User: The target is a phage protein from Bacillaceae: MNEIFTDYGIAIHEKDGRYFYTTDSGWFVSRDVTFEITKAEAEKAQLNAQEAYIILMKYERLGKYKF

The starting antibody Fv, numbered sequentially along its heavy (HC) and light (LC) chains, is: VH: QVQLLQSGAELVRPGSSVKISCKASGYTFTDHIMHWVKQRPGQGLEWIGQIIPENGETHYNGNFRDKATLTADKSSSTAYMHLSSLTSEDSAVYFCARQTQLMMLFLYWGQGTLVTVSA VL: DIQMTQSPASLSVSVGETVTITCRASENINKMLIWYQQKQGKSPQLLVYAASVLYDGVPSRFSGSGSGTQYSLKINSLQSEDFGSYYCQHPYKGSTTFGAGTKLEIK

Predicted starting complex, target first:
Amino acid sequence: MNEIFTDYGIAIHEKDGRYFYTTDSGWFVSRDVTFEITKAEAEKAQLNAQEAYIILMKYERLGKYKF
Amino acid sequence: QVQLLQSGAELVRPGSSVKISCKASGYTFTDHIMHWVKQRPGQGLEWIGQIIPENGETHYNGNFRDKATLTADKSSSTAYMHLSSLTSEDSAVYFCARQTQLMMLFLYWGQGTLVTVSA
Amino acid sequence: DIQMTQSPASLSVSVGETVTITCRASENINKMLIWYQQKQGKSPQLLVYAASVLYDGVPSRFSGSGSGTQYSLKINSLQSEDFGSYYCQHPYKGSTTFGAGTKLEIK
């Protein structure tokens, strides 16, 4: 995976045209979580923290990942 | 539906201890960090600490490190907070709050447990 | 640690007025700011996340704004159910603090 962006506590990775959102959730022990997002979401998340948070909460509601 | 149901009010004497429970339902208990928050009457919210229910790992606000002990029982989906050496400063409502998985956002709160330490 | 300074501490207002509550961070928090409402005798409830995104079911008379170190919660045309306390929060690496709170009281 190639890291193409990191700021405001998140990172975006790309592999073979697929995009992945990694976040340091701010947990005391710094537990990173990673989940796949769309290309459009990857582009929006790179604009600013607010767009990144909106995307994060979309995936929180979907409940698709486990630690 | 996610629910956090706390144990009932406690009236206790100075120097004693109390254990408050927070029973979780409507989600997988081990998938979310549980937090505890203190609120003295007419005062603001004060974060006490957090517990990772999967492995029991805890982290505390330094002001509570010698006051509060957090535990979790995976088999009953229940988080506990033990408060020791009680004084009048410990009289408060205590909340459990579940964080979301992806950020520290407290969407779900228990109803609160009133602890009254009566001299 | 990031300090959150919330003002005012309390405010006496009438129904129908517009209210602004502020929260200042000791450093740039990049809109990673959360607002909670706590009605008397109840547990806190989420109002706003990401500085400006209203949580589901929150009335549109609430709005959040700000960037960098300065953030605000605005309540247009205050309703009787809006009285209570409001807290800002910024989650930060292994800890969190709430602002000291703003109590809205009926005038």
């Amino acid at each position: 995976m190639n890291e193409i962006f990191t700021d405001y506590g998140i990172a975006i990775h790309e592999k073979d045209g697929r995009y992945f959102y990694t976040t340091d959730s701010g947990w005391f022990v710094s537990r990173d979580v990673t989940f796949e997002i769309t290309k459009a979401e990857a582009e929006k998340a790179q604009l600013n923290a607010q767009e990144a948070y909106i995307i994060l909460m979309k995936y929180e509601r979907l409940g698709k990942y486990k630690f | 539906q996610v629910q956090l149901l706390q144990s009932g009010a406690e009236l206790v004497r100075p120097g004693s201890s109390v254990k408050i429970s927070c029973k979780a339902s409507g989600y997988t208990f081990t998938d979310h960090i549980m937090h505890w928050v203190k609120q003295r009457p007419g005062q603001g919210l004060e974060w006490i600490g957090q517990i990772i229910p999967e492995n029991g790992e805890t982290h505390y606000n330094g002001n509570f490190r010698d006051k509060a002990t957090l535990t979790a029982d995976k088999s009953s989906s229940t988080a506990y907070m033990h408060l020791s050496s009680l004084t009048s400063e410990d009289s408060a409502v205590y909340f459990c709050a579940r964080q979301t998985q992806l950020m520290m956002l407290f969407l779900y709160w228990g109803q609160g447990t009133l602890v009254t330490v009566s001299a | 640690d990031i300090q959150m300074t919330q003002s005012p501490a309390s405010l006496s207002v009438s129904v129908g007025e517009t209210v602004t509550i502020t929260c200042r961070a000791s450093e740039n928090i990049n809109k990673m700011l959360i607002w909670y409402q706590q009605k008397q005798g109840k547990s806190p409830q989420l109002l706003v996340y990401a500085a400006s995104v209203l949580y589901d079911g929150v009335p549109s008379r609430f709005s959040g704004s700000g960037s960098g170190t300065q953030y605000s919660l605005k309540i247009n045309s205050l309703q009787s159910e809006d009285f209570g306390s409001y807290y800002c929060q910024h989650p930060y690496k292994g800890s969190t603090t709430f602002g000291a709170g703003t109590k809205l009281e009926i005038k």

All structures and effects here are computed predictions, with nothing measured in a lab. What does LC M32L do?

Reply: Predicted affinity is essentially unchanged, so the starting design remains the template, the best so far. Leucine keeps methionine's hydrophobic contact with target Tyr53 and also reaches Gly9, without evident benefit.

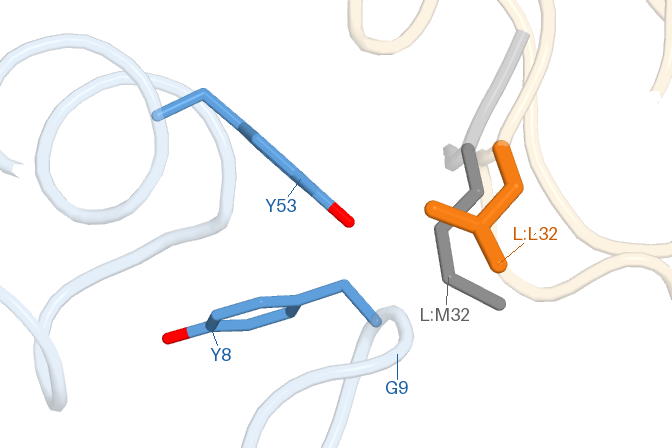
LC M32L near target Tyr8, Gly9 and Tyr53, with the old side chain gray, the new one orange and target residues blue. The close-ups each come from a single predicted structure, whose polar contacts are dashed; the text goes by what most predictions agree on, which may be fewer bonds.

User: And HC I33P?

Reply: The modelled interface improves, and this candidate becomes the template. Both residues rest against target Trp27, but HC Gln50 now engages target Phe28 and HC Gln101 gains a backbone hydrogen bond to Trp27. Proline's rigidity may help position the neighbouring loops.

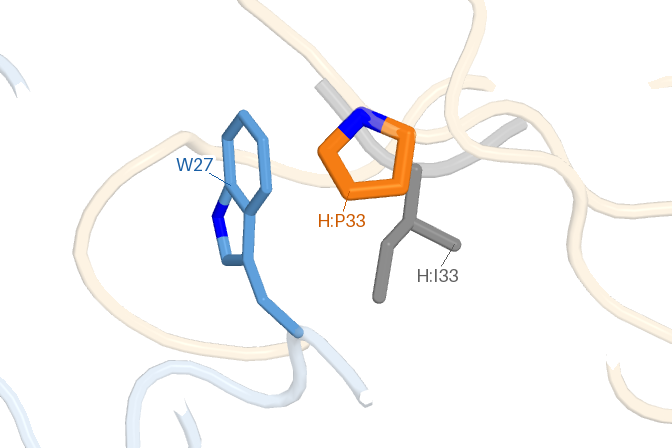
HC I33P beside target Trp27.

User: What about HC M104K?

Reply: Predicted affinity decreases, so methionine stays. Lysine touches target Gly26 as methionine does, apparently finding no partner for its charge here, while HC Gln50 loses its hold on target Phe28.

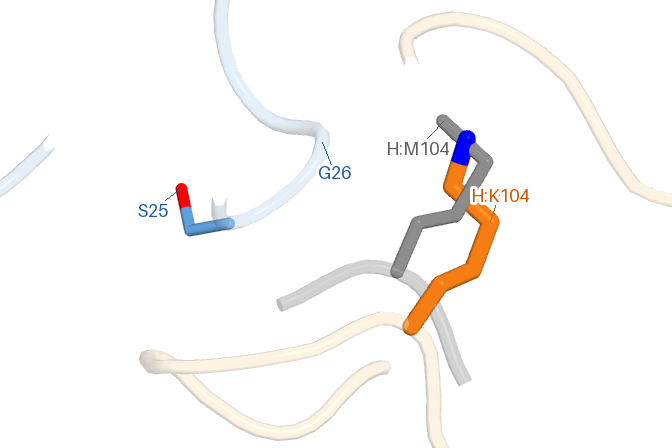
HC M104K with target Ser25 and Gly26.

User: How does HC L102Y fare?

Reply: It is predicted to destabilize the complex greatly and is dropped. Leucine nestles among target Val33, Phe35, Leu56, Tyr59, Glu60 and Tyr65. Tyrosine touches only Leu56 and Glu60, the backbone hydrogen bond to Glu60 disappears, and the pose shifts. This largely hydrophobic pocket seems too tight for the ring.

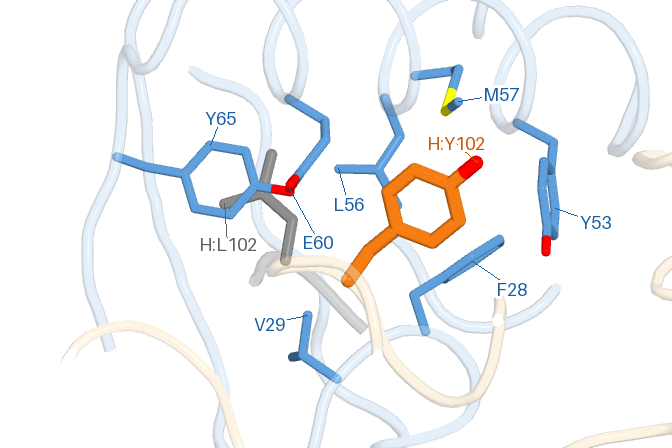
HC L102Y with target residues including Leu56, Glu60 and Tyr65.

User: What happens with LC K93P?

Reply: The modelled interface deteriorates sharply, and the template stands. Lysine lies against target Arg31 and hydrogen-bonds to it through the backbone, whereas proline merely grazes target Phe28. Its constrained backbone probably suits this loop poorly.

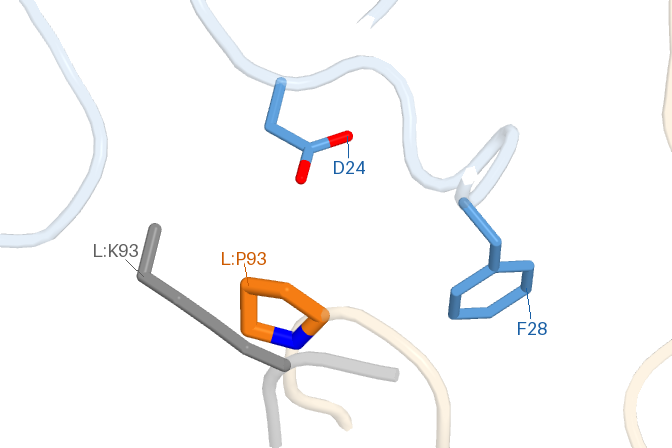
LC K93P near target Asp24 and Phe28.

User: And HC E57R/Q101I with LC Y49F/S95T?

Reply: Predicted affinity decreases steeply, so none is kept. HC Ile101 cannot make glutamine's side-chain hydrogen bond to the target Tyr65 backbone, and LC residue 49 moves from target Tyr53 to Met57. The other two replacements keep similar contacts, but salt bridges to target Lys66 and Asp7 vanish elsewhere. No single replacement can be blamed.

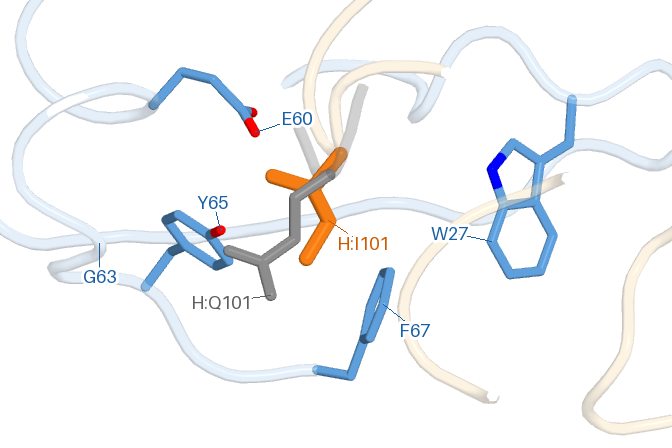
HC Q101I with target Trp27, Glu60, Tyr65 and Phe67.

User: What about HC M103L/M104K with LC K31Y/M32Q?

Reply: Together they are predicted to stabilize the complex, and all four enter the template. HC residue 103 keeps target Leu56 and trades Tyr53 for Met57 and Glu60. HC Lys104 now lies along target Asp24 to Trp27, with a salt bridge to Asp24 and a hydrogen bond to the Gly26 backbone. LC residue 31 gives up its salt bridge with target Asp7 and meets Ala49, while LC residue 32 moves from target Gly9 to Tyr8. Since M104K alone is unfavorable, lysine's value seems to depend on its companions.

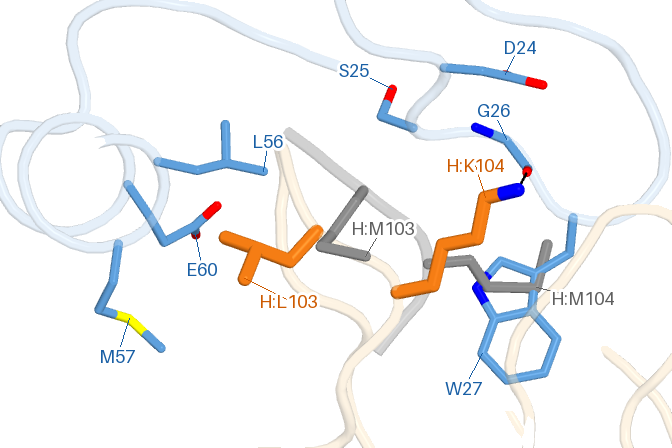
HC M103L/M104K with target Asp24 to Trp27, Leu56, Met57 and Glu60.

User: What does HC T100S do?

Reply: Predicted affinity increases, and serine is carried forward. Both residues touch target Glu60, so the gains appear elsewhere: backbone hydrogen bonds form from HC Asp31 to target Phe67, and from LC Tyr92 and Ser95 to target Trp27. Removing a methyl group may let the loops settle closer.

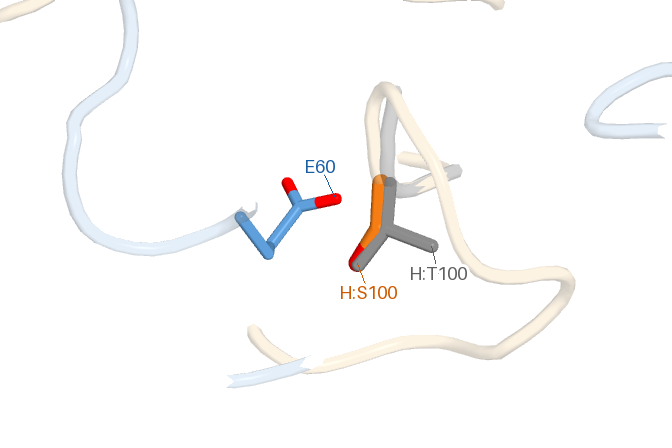
HC T100S beside target Glu60.

User: And HC K104T?

Reply: The modelled interface deteriorates badly, so lysine stays. Threonine hydrogen-bonds to the target Phe28 backbone but abandons lysine's contacts with Ser25 and Trp27, and HC Asp31 loses target Lys66 and Phe67. A short, branched side chain probably cannot fill lysine's place along this loop.

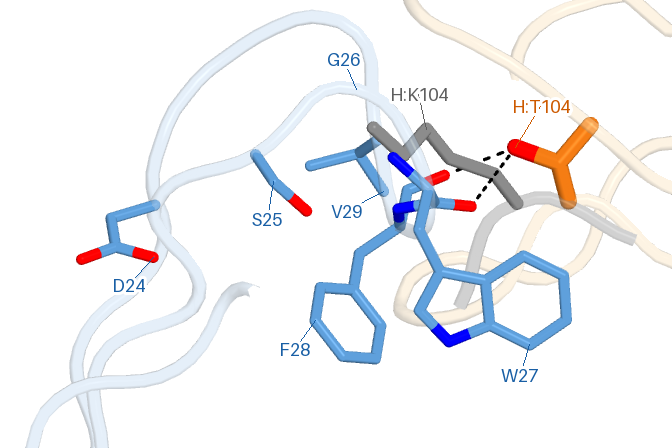
HC K104T with target Asp24 to Val29.

User: How about HC H59R?

Reply: This replacement is predicted to destabilize the complex and is set aside. Histidine sits against target Phe28, while arginine only brushes Phe28, Val29 and Ser30. HC Trp47 and Gln50 lose Phe28 too, suggesting that the compact ring helps cradle it.

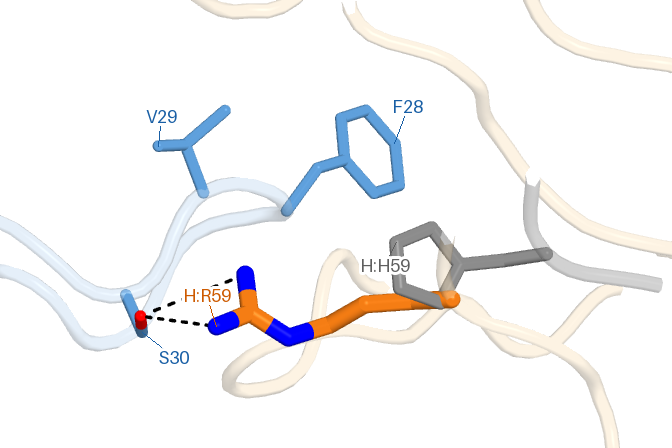
HC H59R near target Phe28, Val29 and Ser30.

User: What comes of HC I52L with LC Y55D/K93L/S95N?

Reply: Predicted affinity decreases greatly, leaving the template as it is. HC residue 52 loses target Phe67, and LC residue 95 its backbone hydrogen bond to target Trp27. LC Asp55 exchanges contact with target Met57 for a salt bridge to Arg61, while LC Leu93 swaps a hydrogen bond to target Ser30 for contacts along Trp27 to Val29. The gains apparently do not compensate, though the individual effects cannot be separated.

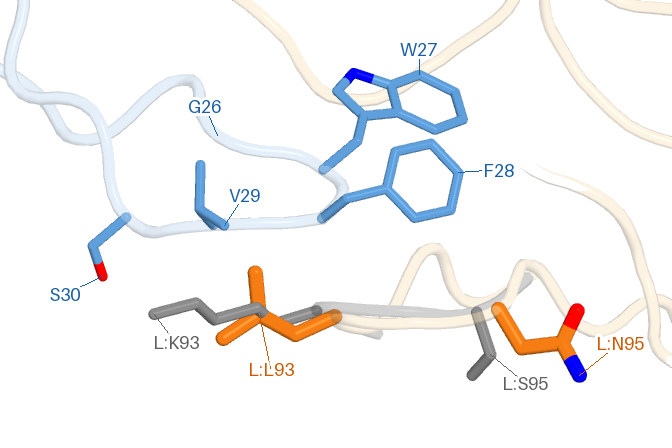
LC K93L/S95N with target Gly26 to Ser30.

User: And the reversal, HC P33I?

Reply: The modelled interface deteriorates, so proline is retained. Either residue touches target Phe67, but with isoleucine the backbone hydrogen bonds from HC Asp31, LC Tyr92 and LC Ser95 disappear. Again, proline seems to act through loop shape.

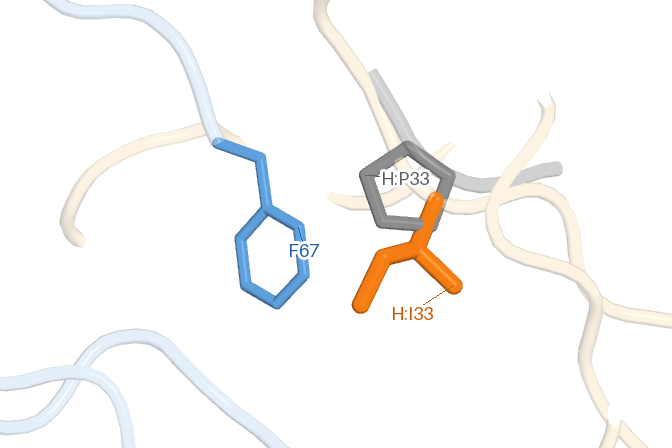
HC P33I beside target Phe67.

User: What about HC Q101L with LC S52A/Q89Y/T96I?

Reply: Predicted affinity stays about level, and the candidate is not adopted. HC Leu101 loses several hydrogen bonds but keeps the one to target Glu60 and lies against Tyr65, Lys66 and Phe67. LC Ala52 meets target Gln50, LC Ile96 adds target Phe28 to its Trp27 contact, and LC Tyr89 has no lasting partner. Added packing may offset the lost polar contacts.

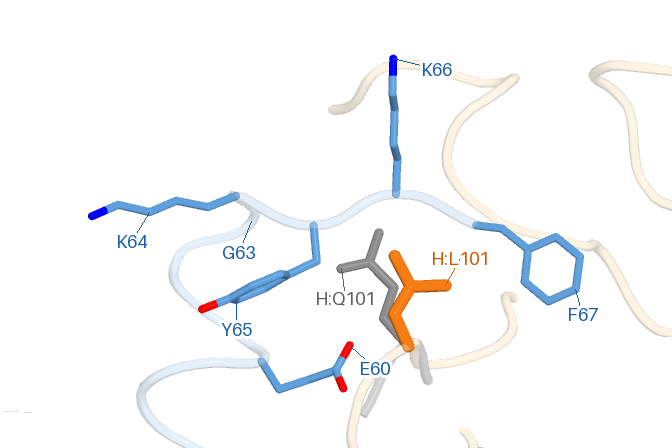
HC Q101L with target Glu60 and Gly63 to Phe67.

User: How does HC K104M fare?

Reply: It is predicted to destabilize the complex severely and is discarded. Methionine touches target Gly26 and makes a backbone hydrogen bond to Ser25, but loses Trp27, as does HC Gln99. The earlier preference for methionine is reversed, so the surrounding replacements evidently matter.

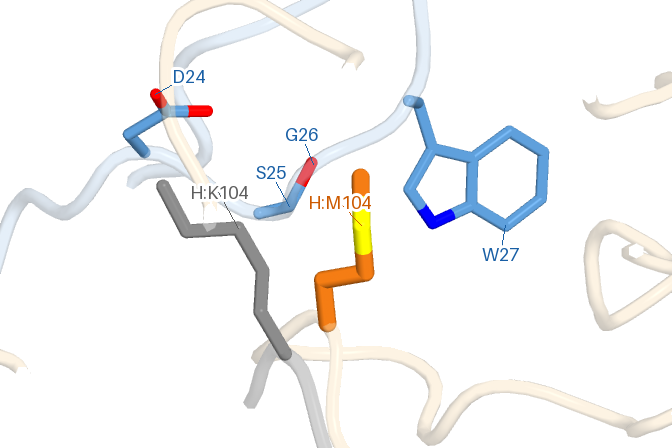
HC K104M with target Asp24 to Trp27.

User: And HC K104R with LC Y55F/Y92D/S95T?

Reply: The modelled interface deteriorates markedly, and the template holds. HC Arg104 forms a salt bridge with target Asp24 but misses Trp27, and LC residues 92 and 95 lose their backbone hydrogen bonds to that tryptophan. LC Phe55 keeps target Met57. Disturbing the enclosure around Trp27 is a plausible cause, but arginine's share is unknown.

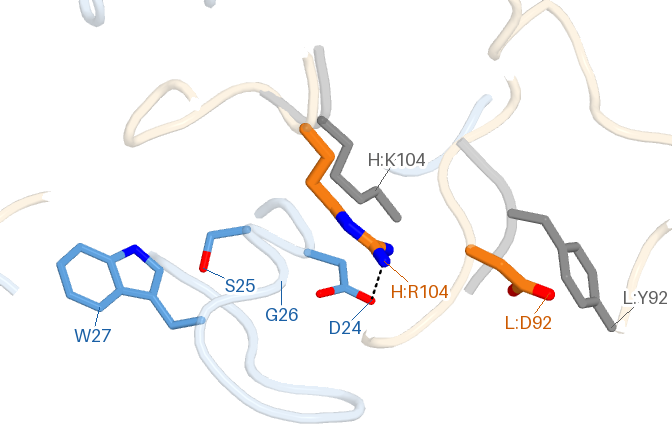
HC K104R and LC Y92D with target Asp24 to Trp27.

User: What does HC K104E do?

Reply: Predicted affinity decreases sharply, so lysine remains. Glutamate leaves target Ser25 and Trp27, scarcely reaching Phe28, and the pose shifts. Repulsion from nearby target Asp24 may contribute.

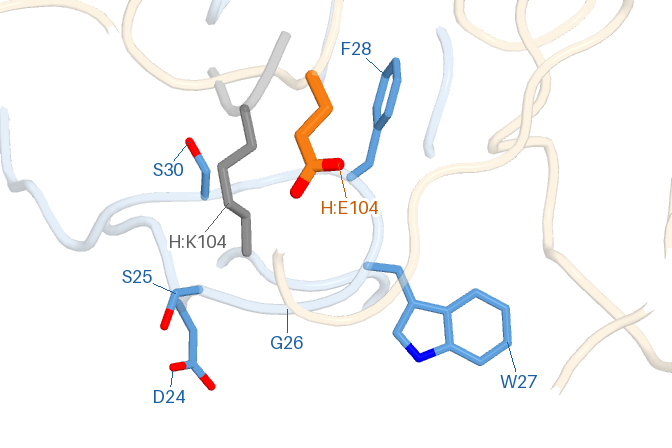
HC K104E with target Asp24 to Phe28 and Ser30.

User: And LC Y49A?

Reply: The modelled interface deteriorates greatly, and tyrosine is kept. This framework ring covers target Tyr53 and Met57, while alanine hardly reaches Met57. Removing it probably leaves a gap against the target helix, and contacts with target Lys66 and Phe67 are lost as well.

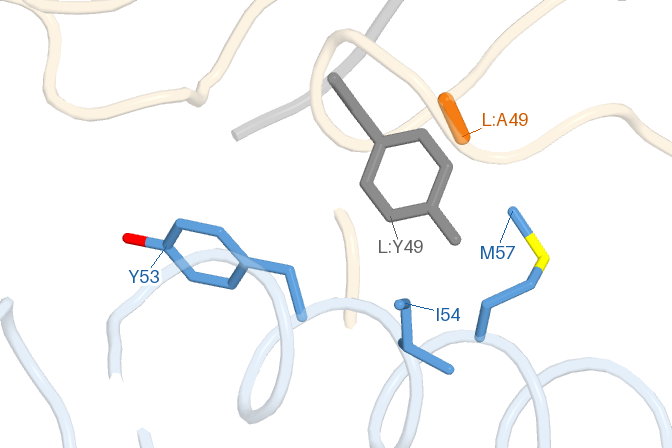
LC Y49A near target Tyr53, Ile54 and Met57.

User: Which design is best overall?

Reply: The template carrying HC I33P/T100S/M103L/M104K and LC K31Y/M32Q, whose modelled interface is confident and greatly improved over the start: VH: QVQLLQSGAELVRPGSSVKISCKASGYTFTDHPMHWVKQRPGQGLEWIGQIIPENGETHYNGNFRDKATLTADKSSSTAYMHLSSLTSEDSAVYFCARQSQLLKLFLYWGQGTLVTVSA VL: DIQMTQSPASLSVSVGETVTITCRASENINYQLIWYQQKQGKSPQLLVYAASVLYDGVPSRFSGSGSGTQYSLKINSLQSEDFGSYYCQHPYKGSTTFGAGTKLEIK

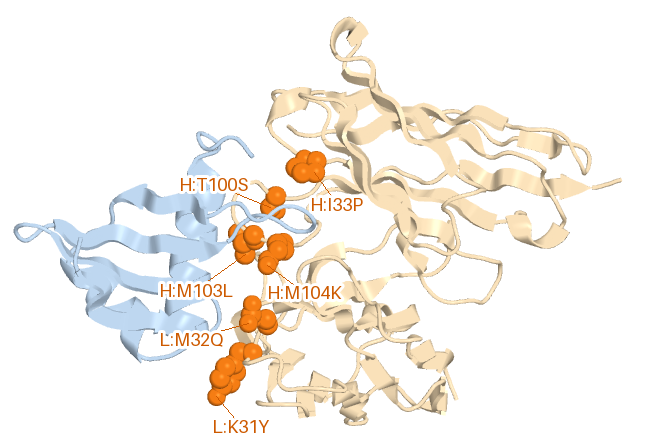
The final complex, with the target pale blue, the binder pale orange and side chains that differ from the start as orange spheres.

User: What does this target want from a binder?

Reply: The predictions favor hydrophobic side chains of fitting size along the target helix: HC Leu102 in the pocket around target Leu56, and the aromatic LC Tyr49 over target Tyr53 and Met57. HC Leu103 sits alongside, though it is supported only as part of a group, like LC Tyr31 and Gln32.

They also favor enclosing target Trp27 and Phe28, with HC Lys104 along Ser25 and Trp27 once its companion replacements are present, HC His59 against Phe28, and backbone hydrogen bonds from the LC loop spanning residues 92 to 95. Rigid HC Pro33 and small HC Ser100 appear to help indirectly, supporting those bonds and the contact with target Phe67.

The predictions argue against a bulky ring at HC 102, arginine at HC 59, proline at LC 93, truncation at LC 49 and, in the final template, threonine, methionine or glutamate at HC 104. New salt bridges do not rescue the candidates that lose their established contacts with target Trp27 and Phe67.